Antibody Fv design against Rpo8

The site on Rpo8, a subunit of the DNA-directed RNA polymerase of Sulfolobaceae, is a largely hydrophobic stretch of strands and loops, interspersed with histidines and other polar groups. A binder has to cover the nonpolar surface closely while finding partners for the polar atoms it buries. The binder here is an antibody Fv, with heavy (HC) and light (LC) variable domains each numbered sequentially. All structures and effects on binding come from a prediction model, not from laboratory measurement.

Target sequence: MLSKNSYEYQELCRITSIEQGAIRGIDVIKLDCGKIKIDVDMISQINVFTANQQVKFIISKNKPEFTNNDFCAHGYVVTEKHQESYVTIISLFGPLIRIVSDESFCNKYNISIMDHVYVCIIKT

Starting Fv: VH: EVQLVQSGAEVKKPGESLKISCKGSGYTFKLYFIGWVRQMPGEGLEWLGIIFPLNSASKYSPSFQGQVTISVDKSINTAYLHWSSLKASDTAMYFCARLGLILEGKLEFEGVGDPWGQGTLVTVSS VL: EIQMTQSPSTLSASVGDRVTITCRASQSIDYFLAWYQQKPGKAPKLLIYKGYNLQSGVPSRFSASGSGTEFTLTISGLQPDDFATYYCQQTLLMIEAFGQGTKVEIK

Computed backbone of the complex, before any changes:
């Protein structure tokens, strides 16, 4: 485990599917993290993940350690909206991370709109 | 072709309001940050702030917080820089830039300005 | 706050010269550094991203190196089109420092 106690969010998740996204050349990796569901835009050409794979998903204000077998990027938390569920969006300067949760993700994990964060998918 | 086209030069007096524009084309405008950069005469480049057009989330450089307003109309792929009351010290060249870089064969997620708008010269004098 | 310090602020050079511009960060920024060229009255043009990668369409006489806190931009065989001002920018965090600029003037 590469965790340091400074990570805002980390969860063991399962990749349930990798689906074609709305933009040619970008796939959507769908993560089941229990009560939280996460969609990750991924450029098809650099994807190192497969369906049914177990991974660690990390959001951190500090840069996590990772290897070239992992995916890490950085960006900004740009919105959280509540309709039926809370949907939190992180922009990776184009590609998006969508987080669907029963309760405010930002409040629970002490993340604010327009915080700079690192987002990593670590192979286990 | 990805382009940012800015509104034309402005000559204004102190106390007047002004809104200059930056229109993006050739890409999915709402999914990339737009940043604004000021260049005072004979000086270097300095960030004013950034905006995410999808939801208008923004962040200002601390020295410019409250000085200008950055906004967007994503329905027409346009970002704006707005002064409610111009000062002579607002005289400068203003650039917009798209932030982010995606390269053939590799994805690079970083906050690099590419492309830039052509610039809008704002002159504020009595 | 990450501060970027460029040197020199001005240099005079002749066509054919090799010039080197240095950019120093106040703390490590890994490879997250870009270089821009700007000519008077024009927008900055991206030359180098992520420390050493040449942007498409940029002549091979431009090169860059460095990581962490020390970065260099080199022009080998200066051409008339290269007389301009050059800026570094850390790209780890947005809306923080550009370098102050280096003006490359004709000798």
């Amino acid at each position: 485990m590469l965790s340091k106690n400074s990570y805002e969010y980390q969860e063991l998740c399962r990749i349930t599917s990798i689906e074609q996204g709305a933009i040619r050349g970008i796939d959507v990796i769908k993560l089941d993290c229990g009560k939280i569901k996460i969609d990750v835009d991924m450029i098809s050409q650099i994807n190192v993940f497969t369906a049914n794979q177990q991974v660690k998903f990390i959001i951190s204000k500090n840069k996590p350690e990772f290897t070239n077998n992992d995916f890490c990027a950085h960006g900004y938390v740009v919105t959280e909206k509540h309709q039926e569920s809370y949907v939190t969006i992180i922009s990776l300067f184009g590609p998006l991370i969508r987080i669907v949760s029963d309760e405010s993700f930002c409040n629970k994990y002490n993340i604010s709109i327009m915080d700079h964060v690192y987002v990593c998918i670590i192979k286990t | 072709e990805v382009q940012l086209v800015q509104s034309g030069a402005e000559v204004k007096k102190p106390g007047e309001s002004l809104k200059i524009s930056c229109k993006g084309s050739g890409y999915t405008f709402k999914l990339y940050f737009i940043g604004w950069v000021r260049q005072m005469p004979g000086e270097g480049l300095e960030w004013l702030g950034i905006i995410f057009p999808l939801n208008s989330a923004s962040k200002y450089s601390p020295s410019f917080q409250g000085q200008v307003t950055i906004s967007v109309d994503k329905s027409i792929n346009t970002a704006y820089l707005h002064w409610s009351s111009l000062k002579a010290s607002d005289t400068a060249m203003y650039f917009c830039a798209r932030l982010g870089l995606i390269l053939e064969g590799k994805l690079e997620f970083e906050g690099v300005g590419d492309p830039w708008g052509q610039g809008t010269l704002v002159t504020v004098s009595s | 706050e990450i501060q970027m310090t460029q040197s020199p602020s001005t240099l005079s050079a002749s066509v054919g010269d090799r010039v080197t511009i240095t950019c120093r960060a106040s703390q490590s920024i890994d490879y997250f550094l870009a270089w821009y060229q700007q000519k008077p009255g024009k927008a900055p043009k991206l030359l180098i991203y992520k420390g050493y990668n040449l942007q498409s369409g940029v002549p091979s006489r431009f090169s860059a190196s460095g990581s962490g806190t020390e970065f260099t931009l080199t022009i080998s065989g200066l051409q008339p089109d290269d007389f301009a001002t050059y800026y570094c920018q850390q790209t780890l965090l947005m809306i923080e420092a550009f370098g102050q600029g280096t003006k490359v003037e004709i000798k």

Each step mutates the parent sequence, meaning the best design so far, and is compared with it.

Step 1 combines HC F52N and HC L99G, and is predicted to destabilize the complex severely. In the parent, HC F52 in CDR-H2 rests on target V78 and S91, while HC L99 in CDR-H3 grazes target F93. The variant has no reliable binding pose. Both mutations remove hydrophobic bulk, a plausible cause, though their effects cannot be separated.

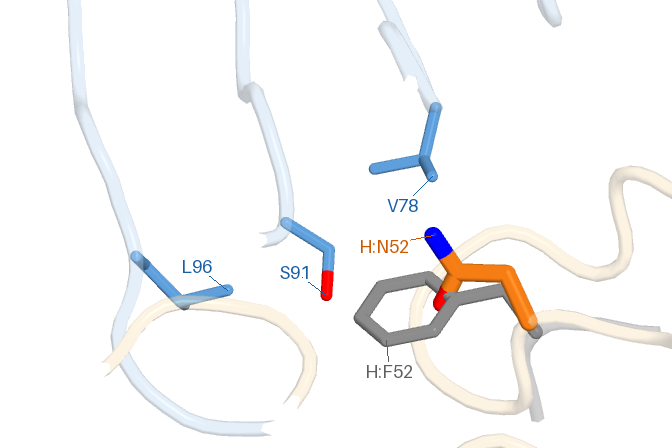
HC F52N overlaid on the parent pose near target V78, S91 and L96, with the old side chain gray, the new one orange and target residues blue. Here and below, any dashes link polar atoms that lie close in one sampled model; some don't hold up in repeat predictions, and the text doesn't count them.

Step 2, HC Y32R with HC F33G, is computed to be highly unfavorable. These CDR-H1 rings cover much of the site: HC Y32 lies against target F93 and G94, and HC F33 against target Y76, V78, F93 and M114. Arginine brings charge to a nonpolar patch and glycine leaves no side chain, which may be why no dependable pose emerges.

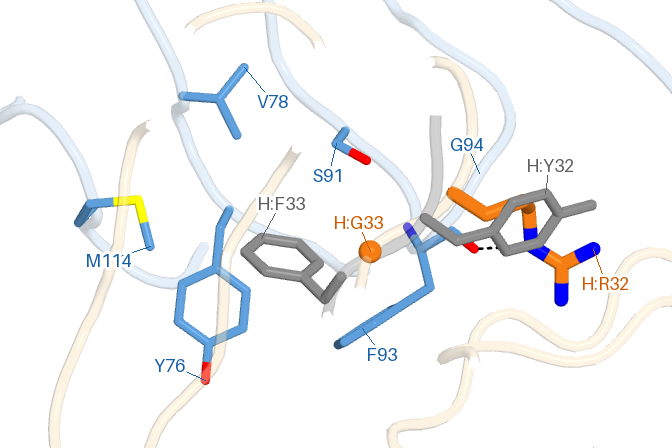
HC F33G and Y32R with target Y76, V78, S91, F93, G94 and M114.

In step 3, HC F52T and HC G111N are predicted to be damaging. The model cannot place this variant with confidence. Threonine is probably too short to replace the ring against target V78 and S91, and asparagine adds a polar side chain where HC G111 in CDR-H3 just reaches target F93.

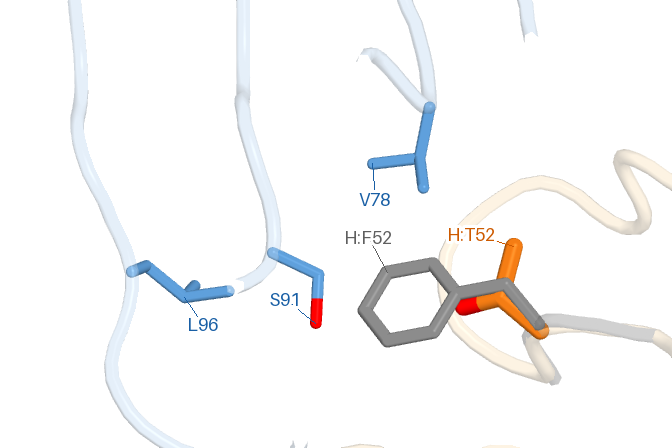
HC F52T overlaid on the parent pose beside target V78, S91 and L96.

Step 4 introduces HC L103P and LC Y31D, which together are predicted to stabilize the complex. Neither position, in CDR-H3 and CDR-L1 respectively, holds a lasting target contact before or after. Elsewhere, a backbone-to-backbone hydrogen bond appears between HC L101 and target F93. Proline restricts backbone motion and might help set the loop's shape, but the contacts do not show which mutation matters. This variant becomes the parent sequence.

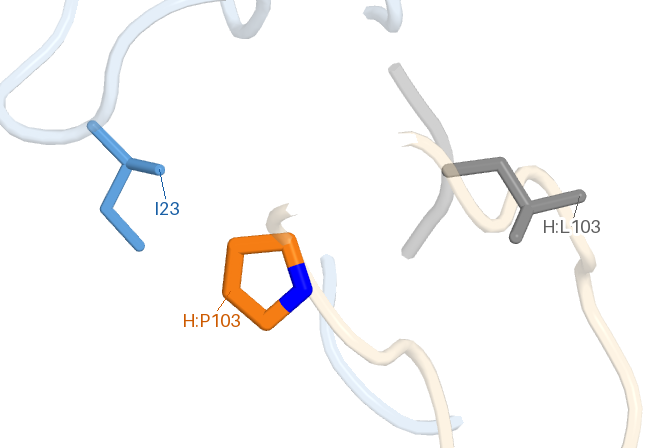
HC L103P near target I23, with the earlier binder overlaid on the new pose.

For step 5, HC N55I, A57W and F109I, the computed result is strongly unfavorable. In the parent's CDR-H2, HC N55 hydrogen bonds to target T79 and the backbone of target V78, and HC A57 touches target M114. HC F109 in CDR-H3 nestles among target I43, I46, F71, A73 and P95. The variant yields no trustworthy pose. Loss of the amide, crowding by tryptophan and loss of the ring could each contribute.

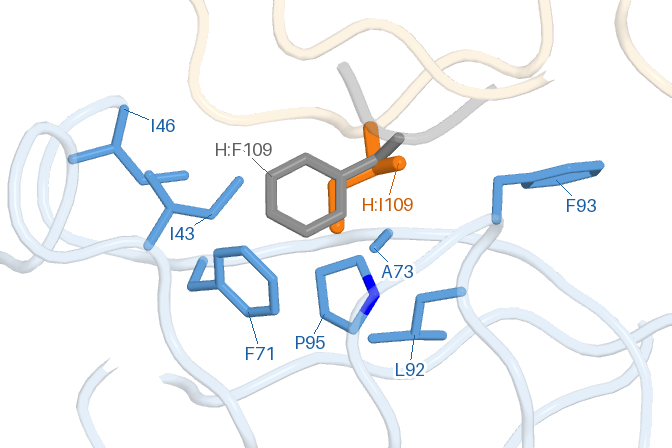
HC F109I among target I43, I46, F71, A73, L92, F93 and P95.

Step 6 pairs HC F109L with LC L92I and is predicted to be very damaging. Although both mutations preserve hydrophobicity, the binding pose becomes uncertain. Leucine, like isoleucine, may fill the space around HC 109 less well than a flat ring. LC L92 in CDR-L3 hydrogen bonds through its backbone to target H74 and H116, an arrangement that a beta-branched residue could disturb.

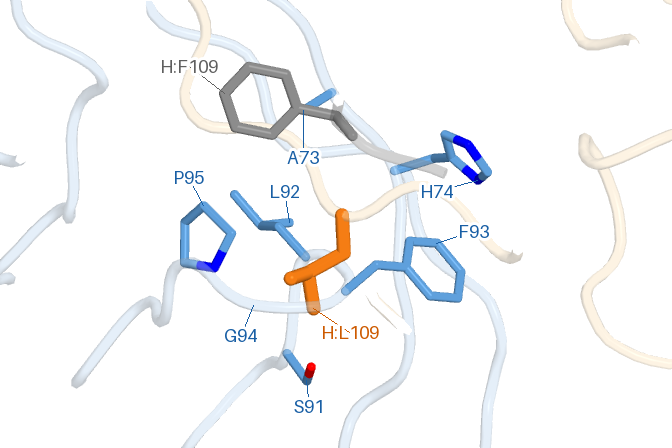
HC F109L overlaid on the parent pose with target A73, H74, S91, L92, F93, G94 and P95.

HC G100Y and L101S, in step 7, are predicted to destabilize the complex. Tyrosine at HC 100 only brushes target F93, as glycine did. HC S101 keeps the backbone hydrogen bond to target F93 and lies against that residue, but gives up the leucine's packing on target I43 and P95. The lost nonpolar contact is a likely cost, and the added ring offers little in return.

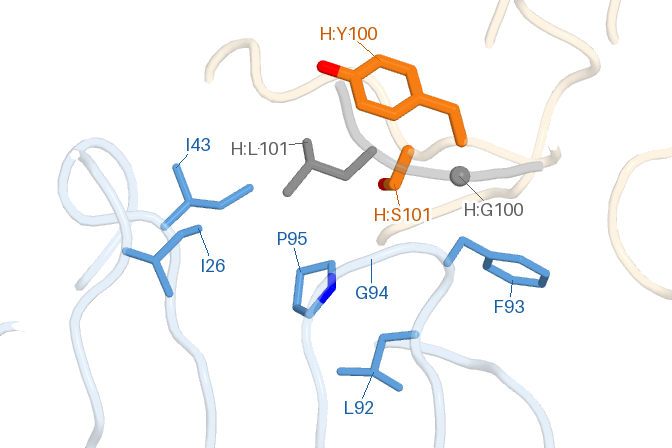
HC L101S and G100Y with target I26, I43, L92, F93, G94 and P95.

Step 8 changes CDR-H2 with HC F52E, S58Q and K59T, and is computed to be very unfavorable. In the parent, HC S58 and K59 skim target M114, and the lysine also skims target Y76. No credible pose remains. Glutamate is the likeliest culprit, since it puts a charge where a ring covered target V78, but it is not tested alone.

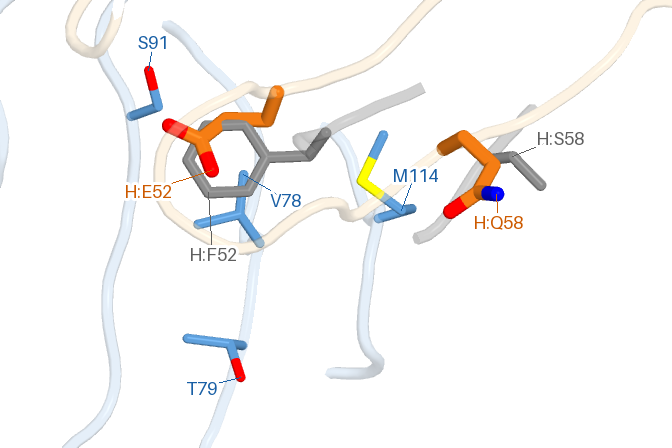
HC F52E and S58Q near target V78, T79, S91 and M114.

Step 9, HC L107F with LC T91Q, is predicted to be damaging. HC L107 in CDR-H3 sits against target I43 and Q45, whereas the phenylalanine meets target I46 instead. LC 91 stays in marginal contact with target H74, and LC L92 gains packing on target H116. The larger ring may fit this edge of the site poorly, though the glutamine could share the blame.

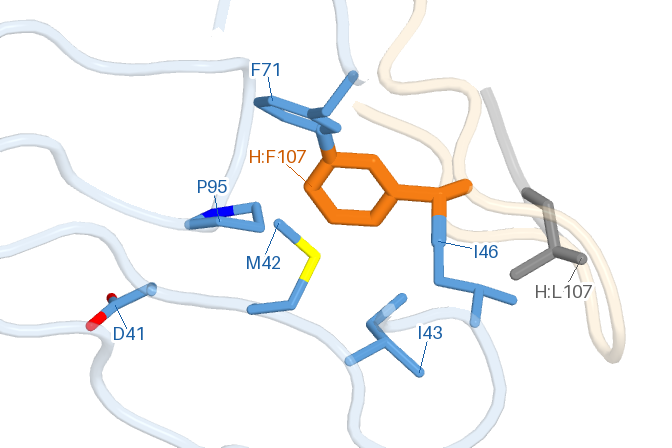
HC L107F with target D41, M42, I43, I46, F71 and P95, the earlier binder overlaid on the new pose.

With HC G100Y and G111F, step 10 is predicted to destabilize the complex greatly. Both glycines lie at the fringe of target F93, and with rings in their place the model finds no convincing pose. Step 7 retained a pose with the same tyrosine, which casts suspicion on HC F111 or on the pair. CDR-H3 may need glycine's small size or backbone freedom here.

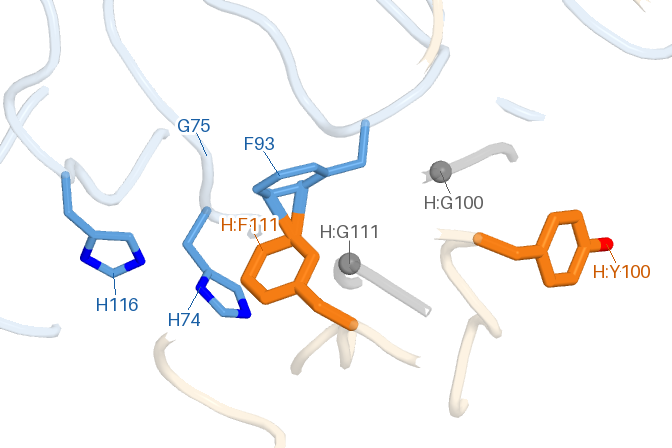
HC G111F and G100Y near target H74, G75, F93 and H116.

Step 11 makes HC L31I and G111K, and is computed to be highly unfavorable. HC L31 in CDR-H1 has only a glancing contact with target L96, and its replacement is conservative. Lysine adds length and charge beside target F93, and the pose is again unresolved. Polar, aromatic and charged replacements for HC G111 have all fared poorly, suggesting limited room, although each came with another mutation.

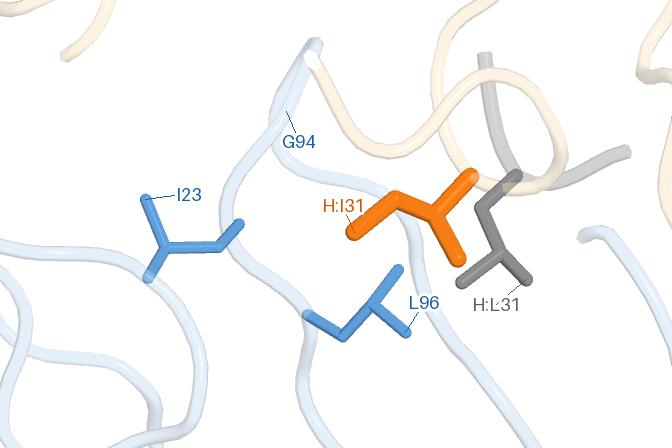
HC L31I beside target I23, G94 and L96.

In step 12, HC L54Q, N55L and L107W are predicted to be damaging. HC Q54 comes just within reach of target L96, HC L55 trades the asparagine's hydrogen bonds for packing on target V78, T79 and I89, and HC W107 leaves target I43 and Q45 for I46. Neighbors shift as well: HC F33 gains target S91, HC F52 gains target L96, and HC A57 moves from target M114 to V78. HC Y32 loses target G94, and HC L101 loses its backbone bond. The new packing apparently does not repay what is given up.

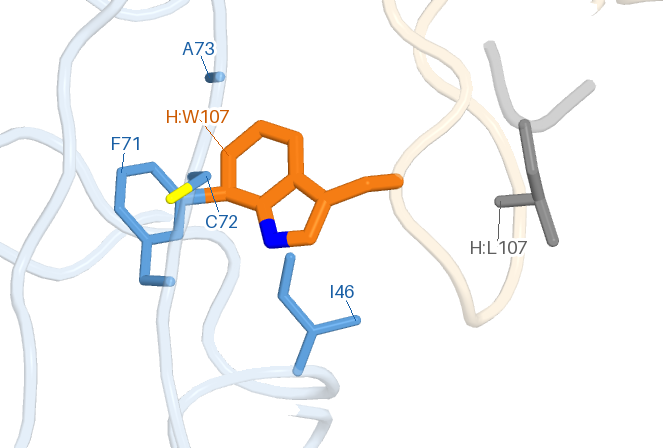
HC L107W with target I46, F71, C72 and A73, the earlier binder overlaid on the new pose.

Step 13 brings in HC F33L, HC K59L and LC F32L, and is predicted to destabilize the complex severely. In the parent, HC F33 covers target Y76, V78 and M114, HC K59 borders that patch, and LC F32 in CDR-L1 leans on target H74. The variant cannot be positioned reliably. Leucine lacks the broad face of an aromatic ring, so hydrophobicity alone may be insufficient at either phenylalanine position.

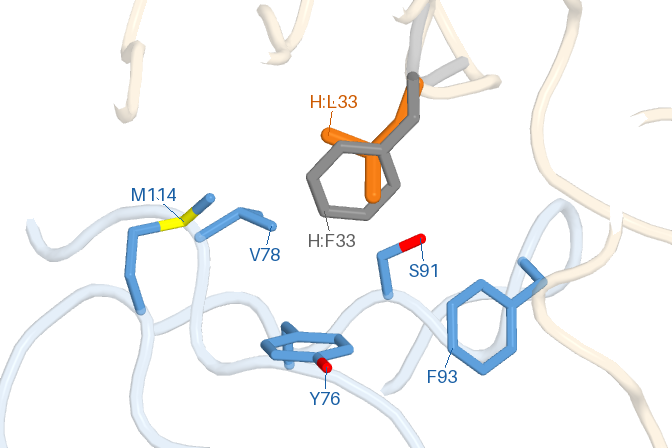
HC F33L with target Y76, V78, S91, F93 and M114.

Step 14, HC K106R with LC F32Y, is predicted to be highly advantageous. HC R106 in CDR-H3 lightly touches target I43 and Q45, where lysine had no lasting contact. LC Y32 keeps a ring against target H74 and adds a hydroxyl. Elsewhere, HC P103 now meets target I26, and HC E104 lies against target R24 and forms a salt bridge with it, while the HC L101 backbone bond disappears. A repositioned CDR-H3 may explain the gain, but neither mutation can be credited alone. This variant becomes the parent sequence.

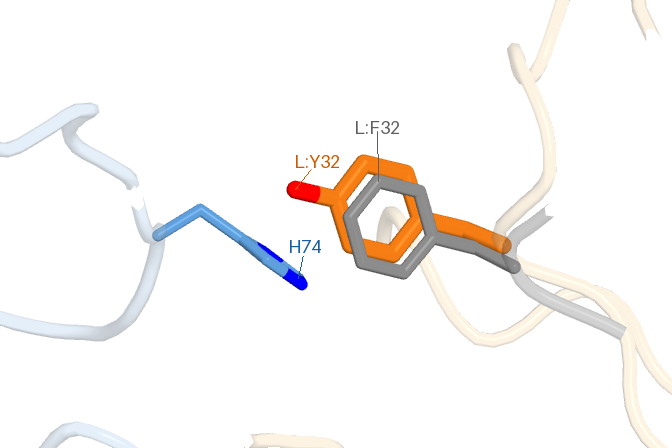
LC F32Y beside target H74.

Step 15 combines HC A57L, HC L107S and LC M94L, and is computed to be favorable. HC L57 extends the alanine's contact with target M114 to target V78 and I113, plausibly covering nonpolar surface that a methyl group leaves open. HC S107 largely withdraws from target Q45 and I46, just brushing the isoleucine. LC L94 in CDR-L3 preserves the methionine's packing on target Y76 and F93 and its backbone hydrogen bond to target Y76. HC K59 now presses on target M114, which HC I50 leaves. All of these mutations are kept.

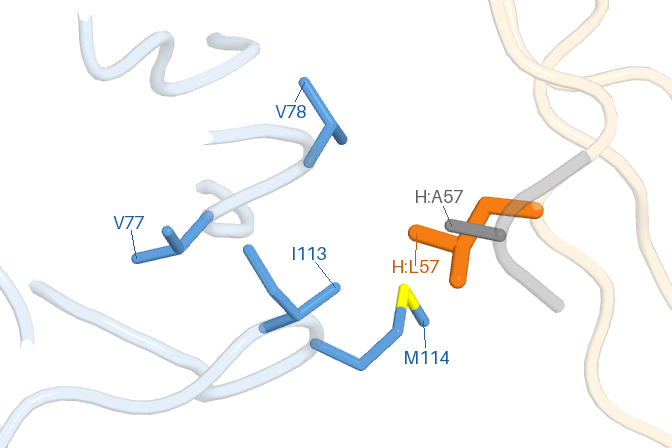
HC A57L with target V77, V78, I113 and M114.

The step 15 variant is the best overall and is predicted to form a far more stable complex than the starting Fv, with a confidently modelled interface. It carries HC A57L, L103P, K106R and L107S, and LC Y31D, F32Y and M94L.

Final Fv: VH: EVQLVQSGAEVKKPGESLKISCKGSGYTFKLYFIGWVRQMPGEGLEWLGIIFPLNSLSKYSPSFQGQVTISVDKSINTAYLHWSSLKASDTAMYFCARLGLIPEGRSEFEGVGDPWGQGTLVTVSS VL: EIQMTQSPSTLSASVGDRVTITCRASQSIDDYLAWYQQKPGKAPKLLIYKGYNLQSGVPSRFSASGSGTEFTLTISGLQPDDFATYYCQQTLLLIEAFGQGTKVEIK

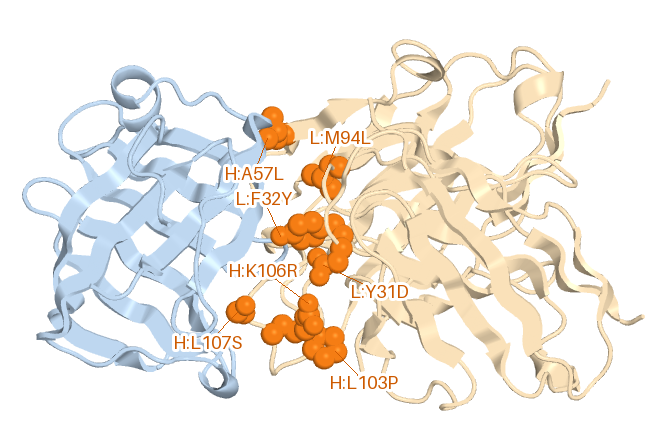
The final complex, with the target pale blue, the binder pale orange and side chains that differ from the start as orange spheres.

The predictions favor aromatic rings over this target's nonpolar patches: HC Y32 on target F93 and G94, HC F33 and F52 around target V78, HC F109 among target I43, F71, A73, L92 and P95, and LC Y32 on target H74. Leucines suit HC 57, beside target I113 and M114, and LC 92 to 94, along target H116, Y76 and F93. The polar anchors are HC N55 to the backbone of target V78, the LC L92 and L94 backbones to target H116 and Y76, and a salt bridge from LC D30 to target K63.

The predictions argue against replacing those rings with aliphatic, polar or charged residues, adding side chains at HC G100 or G111, making HC N55 hydrophobic, or placing a large ring at HC 107, where serine is tolerated. Because every step changes several residues together, these preferences are inferences from combinations.